# Binder design against a Bacteroidota response regulator

Target, a response regulator from Bacteroidota: MEVSIYWSIKSKQYYQYLFYLYRLIWKPIKKLLFIDDEPSLLELAPLMFDEYEVLASNAAGSILNLIEKFNPDIILLDIFMRMGGGLDICQTIKSHPKYASIPVLLMTAGTIKEEFYQYGADGIIEKPFDTPAVMMQISSLIE

Starting binder: MSAAERARLRKRLREIHPEMVFLEGVANYIDATGSDDQELIQAVITRAEELLSASISINRQLA

Structure prediction before any mutation:
């Protein structure tokens, strides 16, 4: 085998090994849709949940359009929003033939009620956030 | 480590990934065509090494 052919074969084997090693350490970045009508929380959400790709929105338009365009792995949804009940939105997502499998965590500043789970919620988060505890809940639902 | 520092490191990992995918595509083209473009082969190796090293270092810092 000529030296140039041998070098070429080893070099190609080597870069394929580099890509193999990279694939072993690569972790896909999960997408988190954060729905709340409080502007300061919308600004803070990407910082609070910095290990995720976060889209923070007040859902002034259609929630189903946001889900379709962003393709989230999990949705955090405020229960008490001005333009519509978060419980109704949760039920809409969970009754949808394509999006029902997306985990939904409901967020509340009020008392947690068992009836919230009847809307299809996969969990409930109290405000103000205990960020480490919320991150553990998210991880348990999508990892 | 601060939340801002962690966010910057995660952003860098997100930026590295499409470049590694692109380099892998170039490598697969080289393999499929049987190209002997040694300058291109070496450029793929050099950049993949740099990005892999950066990814390993960032993952260690985030652990």

All structures and effects described here were computed, and none was confirmed by experiment.

Step 1. I16M, D36E and I56P left predicted affinity about level, so the starting binder remained the reference. Met16 settled against target Tyr22, and loop residue Glu36 kept a hydrogen bond to target Ser8 while adding a salt bridge to Lys12. In the binder's second helix, Pro56 made no steady contact, and nearby residues lost packing on target Leu18 and Leu21. Gains and losses may have cancelled.

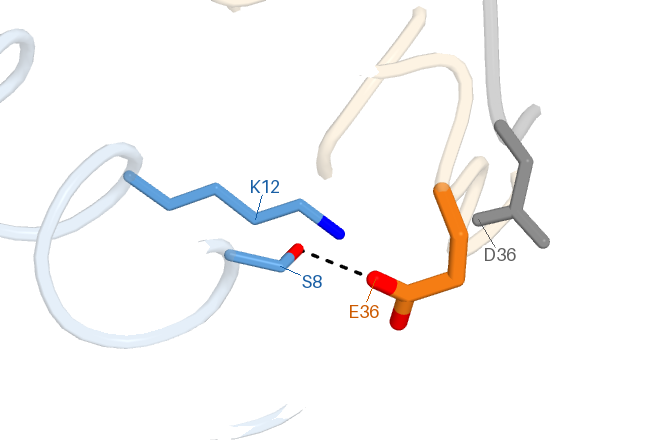
D36E near target Ser8 and Lys12, with the old binder laid onto the new pose, the old side chain gray, the new one orange and target residues blue. Here and below, any dashes link polar atoms that lie close in one sampled model; only those that persist from model to model count as bonds in the text.

Step 2. N59Y made no real difference to predicted affinity and was not kept. Asn59, late in the second helix, had only grazed target Ile25. The tyrosine lay against target Ile25 and Lys27 and hydrogen-bonded to the Lys27 backbone. These added contacts did not explain the flat result.

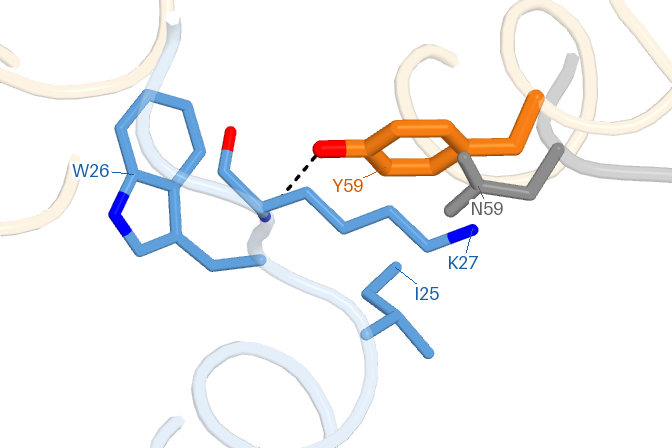
N59Y beside target Ile25, Trp26 and Lys27.

Step 3. With R10Y, I30Y and D31E in the first helix, predicted affinity was essentially unchanged, and the reference stood. Tyr10 traded arginine's salt bridge with target Glu51 for packing on Ile29, Tyr52 and Glu53 and a hydrogen bond to the Asp50 backbone. Tyr30 and Glu31 largely lost hold of target Tyr15, perhaps offsetting any gain.

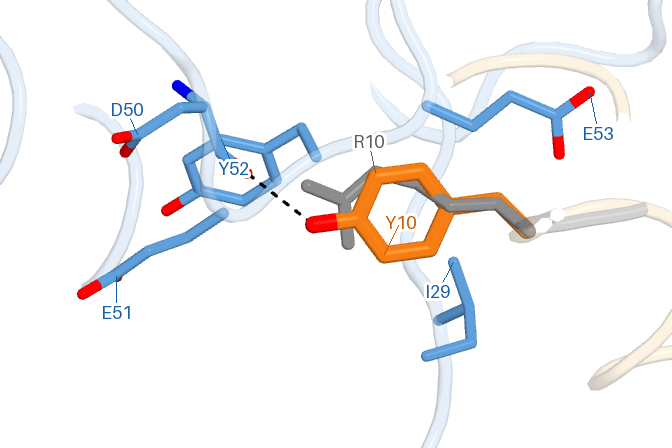
R10Y among target Ile29, Asp50, Glu51, Tyr52 and Glu53, with the old binder laid onto the new pose.

Step 4. R14L, I30M and N59Y increased predicted affinity, and this design became the reference. Leu14 kept contact with target Ile29, a natural partner for a nonpolar side chain, and also reached Glu53. Met30 stayed on target Tyr15 and made a backbone hydrogen bond to Lys12, while Tyr59 repeated its step 2 contacts. Since N59Y alone had been neutral, the gain probably needed at least one of the other changes.

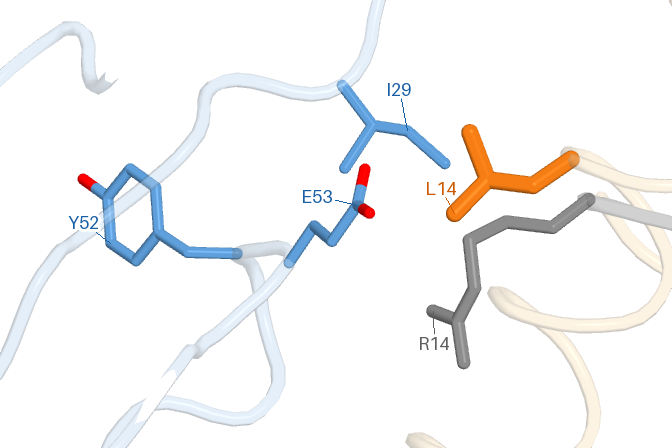
R14L near target Ile29, Tyr52 and Glu53.

Step 5. A7M increased predicted affinity and was carried forward. Ala7, early in the first helix, had scarcely reached target Asp50. Methionine packed against target Pro46 and Leu47, so its long, flexible side chain likely covered a nonpolar patch that alanine had left open.

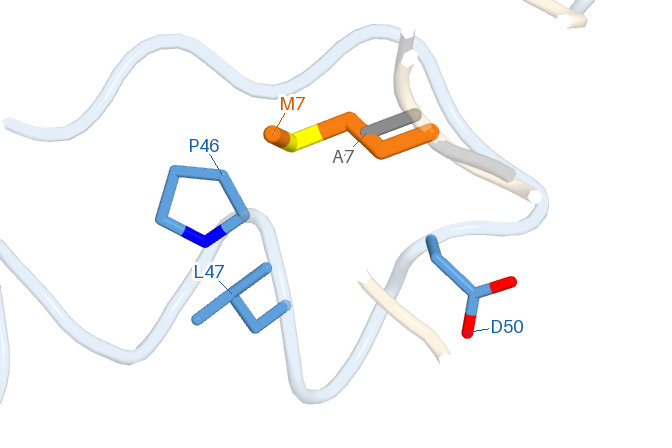
A7M near target Pro46, Leu47 and Asp50.

Step 6. M7R, M30I and Y59N decreased predicted affinity sharply and were dropped. Arg7 still met target Pro46 and Leu47 and added Asp50, but binder Arg6 and Arg10 lost contacts with that aspartate. Ile30 lacked the backbone hydrogen bond to target Lys12, and Asn59 the bond to Lys27. The cost could not be assigned to one change.

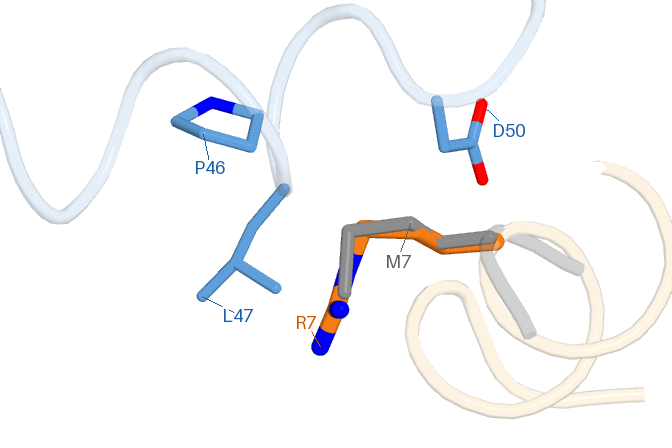
M7R beside target Pro46, Leu47 and Asp50.

Step 7. A4F, S55A and R60E increased predicted affinity, giving a new reference. Phe4 turned a marginal contact with target Leu47 into steady packing. Ala55 rested on target Tyr22, which serine had only brushed, and binder Tyr59 now also met target Trp26. Position 60 had no steady contact before or after. Better nonpolar coverage was a plausible cause, though no change was isolated.

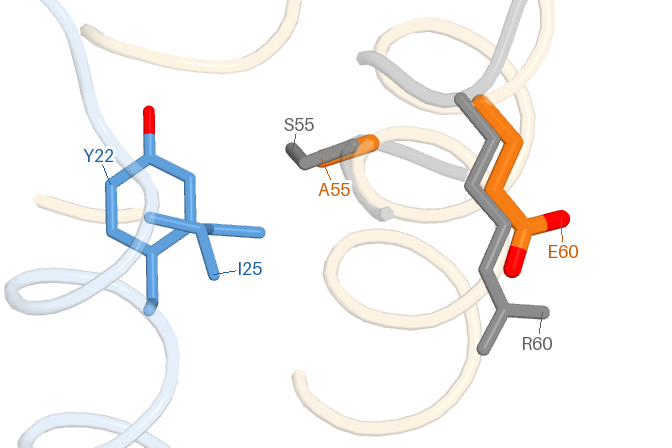
S55A and R60E, with target Tyr22 and Ile25.

Step 8. Predicted affinity decreased with A3I, I16F and D36S, which were discarded. Ile3 kept its contact with target Leu47 and extended to Asp50, while binder Arg6 lost its packing there, possibly through crowding. Phe16 and Ser36 stayed as peripheral to target Tyr22 and Ser8, respectively, as their predecessors.

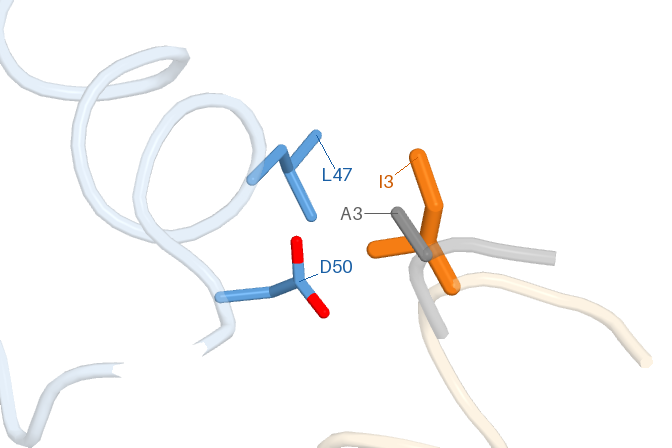
A3I next to target Leu47 and Asp50.

Step 9. R10K, I41W and L52S brought a large decrease in predicted affinity, and the reference held. Lys10 hydrogen-bonded to the backbone of target Asp50 and Glu51 but lacked the salt bridge to Asp50. In the second helix, Trp41 kept target Tyr15 and lost Lys12. Ser52 gave up leucine's packing on target Leu18, Leu21 and Tyr22, a likely contributor because serine is too small and polar to cover that surface.

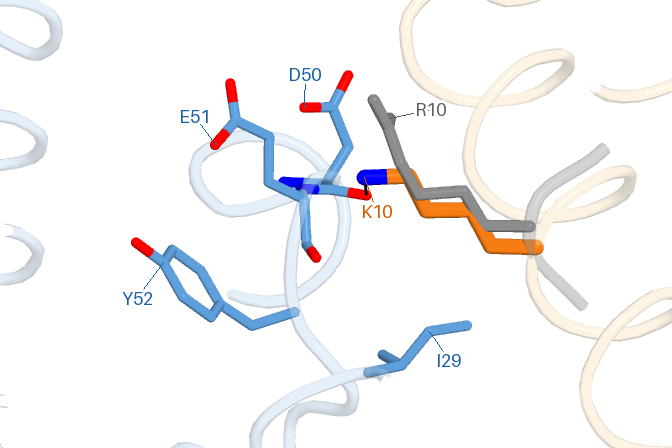
R10K near target Ile29, Asp50, Glu51 and Tyr52.

Step 10. R10L alone decreased predicted affinity steeply and was rejected. Arg10 had lain against target Asp50 and Glu51, forming a salt bridge and a hydrogen bond with Asp50. The leucine variant could not be placed reliably on the target. Since tyrosine had been tolerated amid the changes of step 3, the position may need reach and a hydrogen-bond donor more than charge itself.

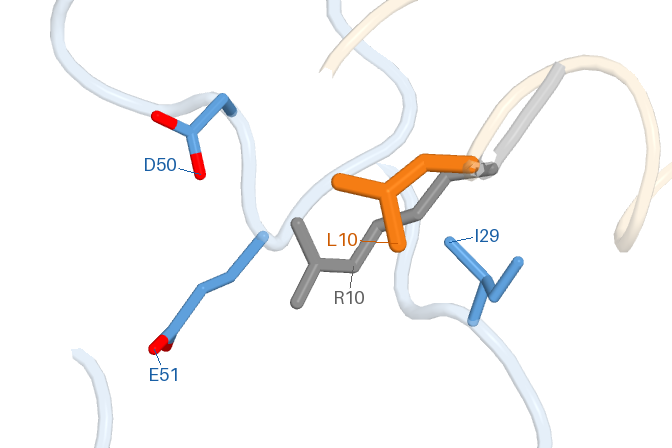
R10L by target Ile29, Asp50 and Glu51, with the variant laid onto the earlier design's pose.

Step 11. E24M caused a large decrease in predicted affinity and was not kept. Glu24, in the first helix, had packed on target Phe19 and formed a salt bridge with Arg23. No dependable binding arrangement emerged with methionine. It could offer nonpolar contact but no negative charge, suggesting that the salt bridge mattered.

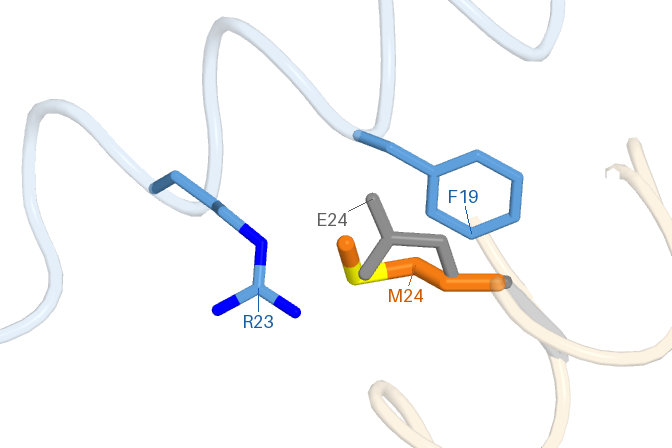
E24M by target Phe19 and Arg23, with the variant laid onto the earlier design's pose.

Step 12. Predicted affinity decreased greatly with L23I, which was set aside. Binder Leu23 had rested on target Phe19, and with isoleucine the modelled complex became uncertain. The two side chains are equal in size, so isoleucine's branch next to the backbone may have disturbed the helix or its fit against the ring.

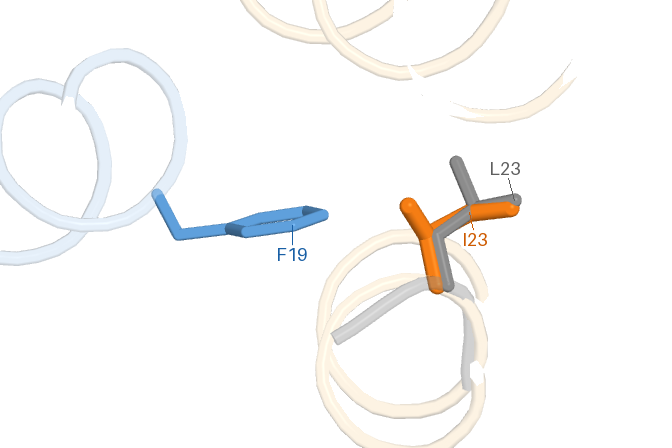
L23I by target Phe19, with the variant laid onto the earlier design's pose.

Step 13. M7R, L14R and Y59N decreased predicted affinity by a wide margin, leaving the reference in place. Arg7 made only glancing contact with target Pro46 and Leu47, and Arg14 kept Ile29 but lost Glu53. Asn59 gave up the packing on target Ile25, Trp26 and Lys27 and the hydrogen bond. All three sites lost contact, so their shares were unresolved.

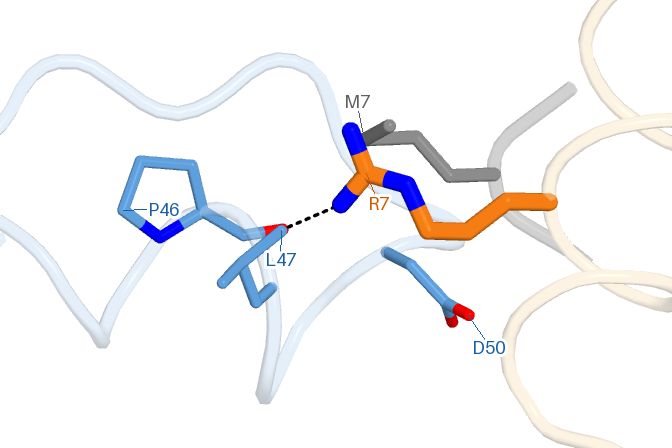
M7R with target Pro46, Leu47 and Asp50.

Step 14. F4Y, H17Y and E24K produced a steep decrease in predicted affinity and were dropped. The variant's position on the target was unclear. Previously, Phe4 had covered target Leu47, and His17 had packed on Tyr22 and Trp26 while hydrogen-bonding to Tyr22. Lys24 would have faced the like charge of target Arg23, a reasonable suspect after step 11, though the other changes may have contributed.

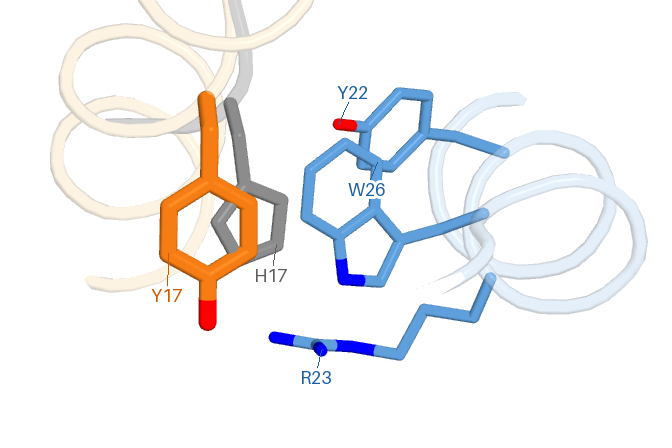
H17Y by target Tyr22, Arg23 and Trp26, with the variant laid onto the earlier design's pose.

Step 15. With Q38H, E49V and L52K in the second helix, predicted affinity decreased heavily, and the reference stayed. No trustworthy complex was obtained. Gln38 had been peripheral, but Glu49 had hydrogen-bonded to target Tyr14, which a valine side chain cannot do. Lys52 would have brought a charge to target Leu18, Leu21 and Tyr22. Either substitution could have been costly.

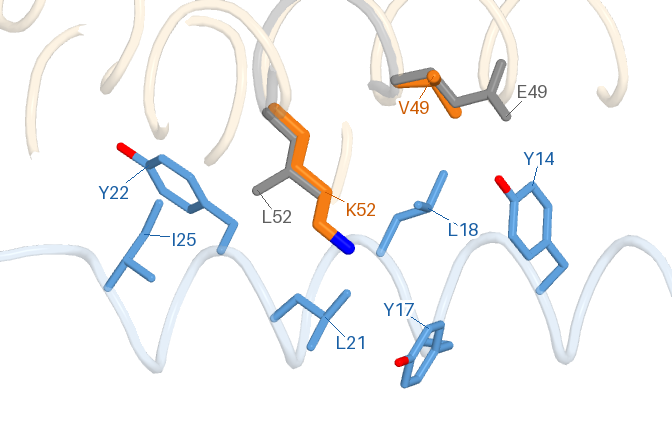
L52K and E49V by target Tyr14, Tyr17, Leu18, Leu21, Tyr22 and Ile25, with the variant laid onto the earlier design's pose.

Step 16. R6I, A27M and M30K decreased predicted affinity substantially and were not adopted. Ile6 still touched target Asp50, but both its salt bridge and that of binder Arg10 disappeared. Met27 packed on target Tyr15 and Phe19 without alanine's backbone hydrogen bond to Tyr15. Lys30 exchanged packing on Tyr15 for a hydrogen bond and lost the bond to Lys12. These losses probably acted together.

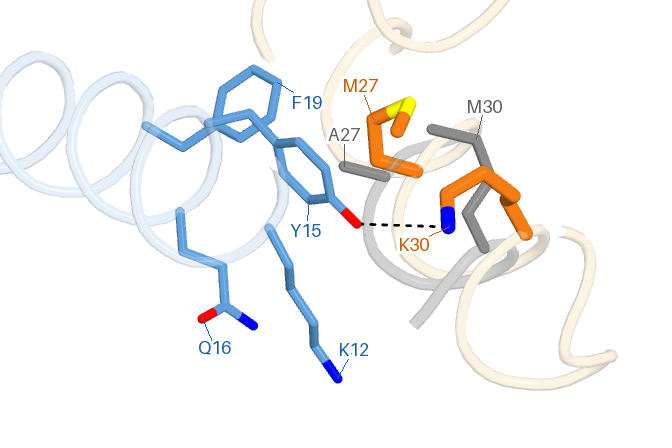
A27M and M30K near target Lys12, Tyr15, Gln16 and Phe19.

Step 17. Y59F led to a large decrease in predicted affinity and was discarded. Phenylalanine still packed on target Ile25 and Trp26 but lost Lys27, including the hydrogen bond to its backbone. Distant bonds to target Asp50, Tyr15 and Gln16 also vanished. The tyrosine hydroxyl thus seemed to steady this reference's pose, although N59Y had been neutral in the starting binder.

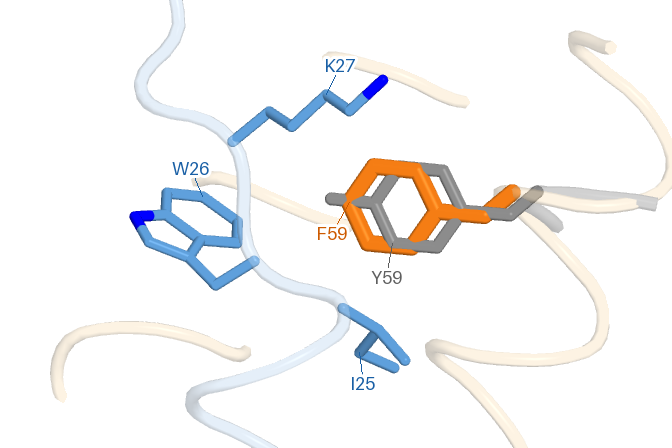
Y59F beside target Ile25, Trp26 and Lys27.

Step 18. M20V decreased predicted affinity and was not kept. Like methionine, Val20 in the first helix packed on target Phe19 and Tyr22, but contacts elsewhere with target Leu18, Leu47 and Asp50 were lost. The shorter, branched side chain may have shifted how the binder sat.

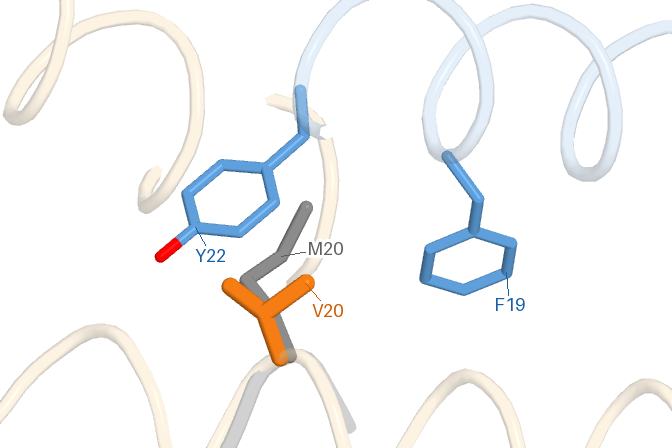
M20V against target Phe19 and Tyr22.

Step 19. Predicted affinity decreased sharply with Y59L, and the reference was retained. Leucine held only target Ile25, losing Trp26 and Lys27, and the same distant bonds disappeared as in step 17. New contacts from binder Leu13 and His17 to target Trp26 did not compensate. Nonpolar packing alone again seemed insufficient here.

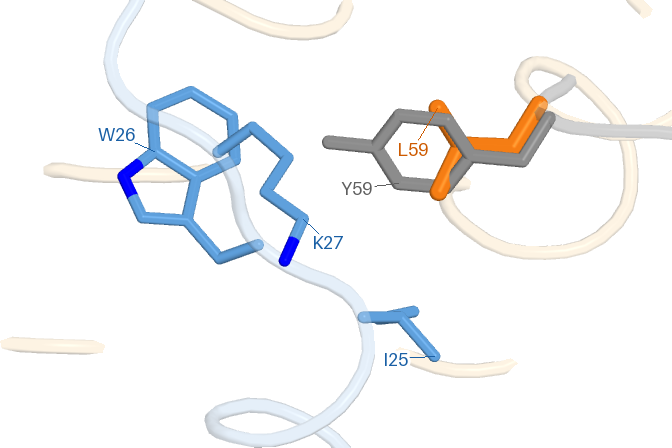
Y59L beside target Ile25, Trp26 and Lys27.

The best design came from step 7 and carried A4F, A7M, R14L, I30M, S55A, N59Y and R60E. Its predicted affinity was far above that of the start, and its interface was modelled with confidence.

Final binder: MSAFERMRLRKRLLEIHPEMVFLEGVANYMDATGSDDQELIQAVITRAEELLSAAISIYEQLA

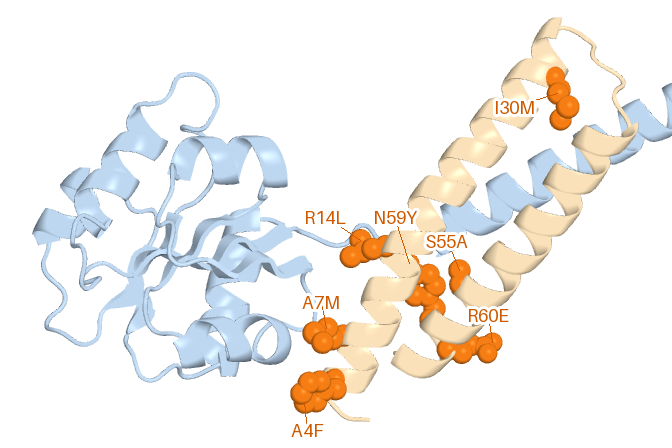
The final complex, with the target pale blue, the binder pale orange and side chains that differ from the start as orange spheres.

The predictions favored nonpolar coverage of the target helix bearing Tyr15, Leu18, Phe19 and Tyr22. Binder Met20 and Leu23 served Phe19 better than residues branched near the backbone. Ala27, Met30, Ile41, Val44, Ile45, Ala48, Leu52 and Ala55 completed this binder face, though none was tested alone. Target Pro46 and Leu47 favored methionine at binder position 7, while Phe4 on Leu47 and Leu14 on Ile29 had support only from combined changes.

The favored polar anchors were a long hydrogen-bond donor at binder position 10 for target Asp50, an acid at 24 for Arg23, and tyrosine at 59, whose ring and hydroxyl together engaged Ile25, Trp26 and the Lys27 backbone. The predictions argued against replacing these anchors with purely nonpolar side chains and, less certainly, against arginine at 7 or polar residues at 52.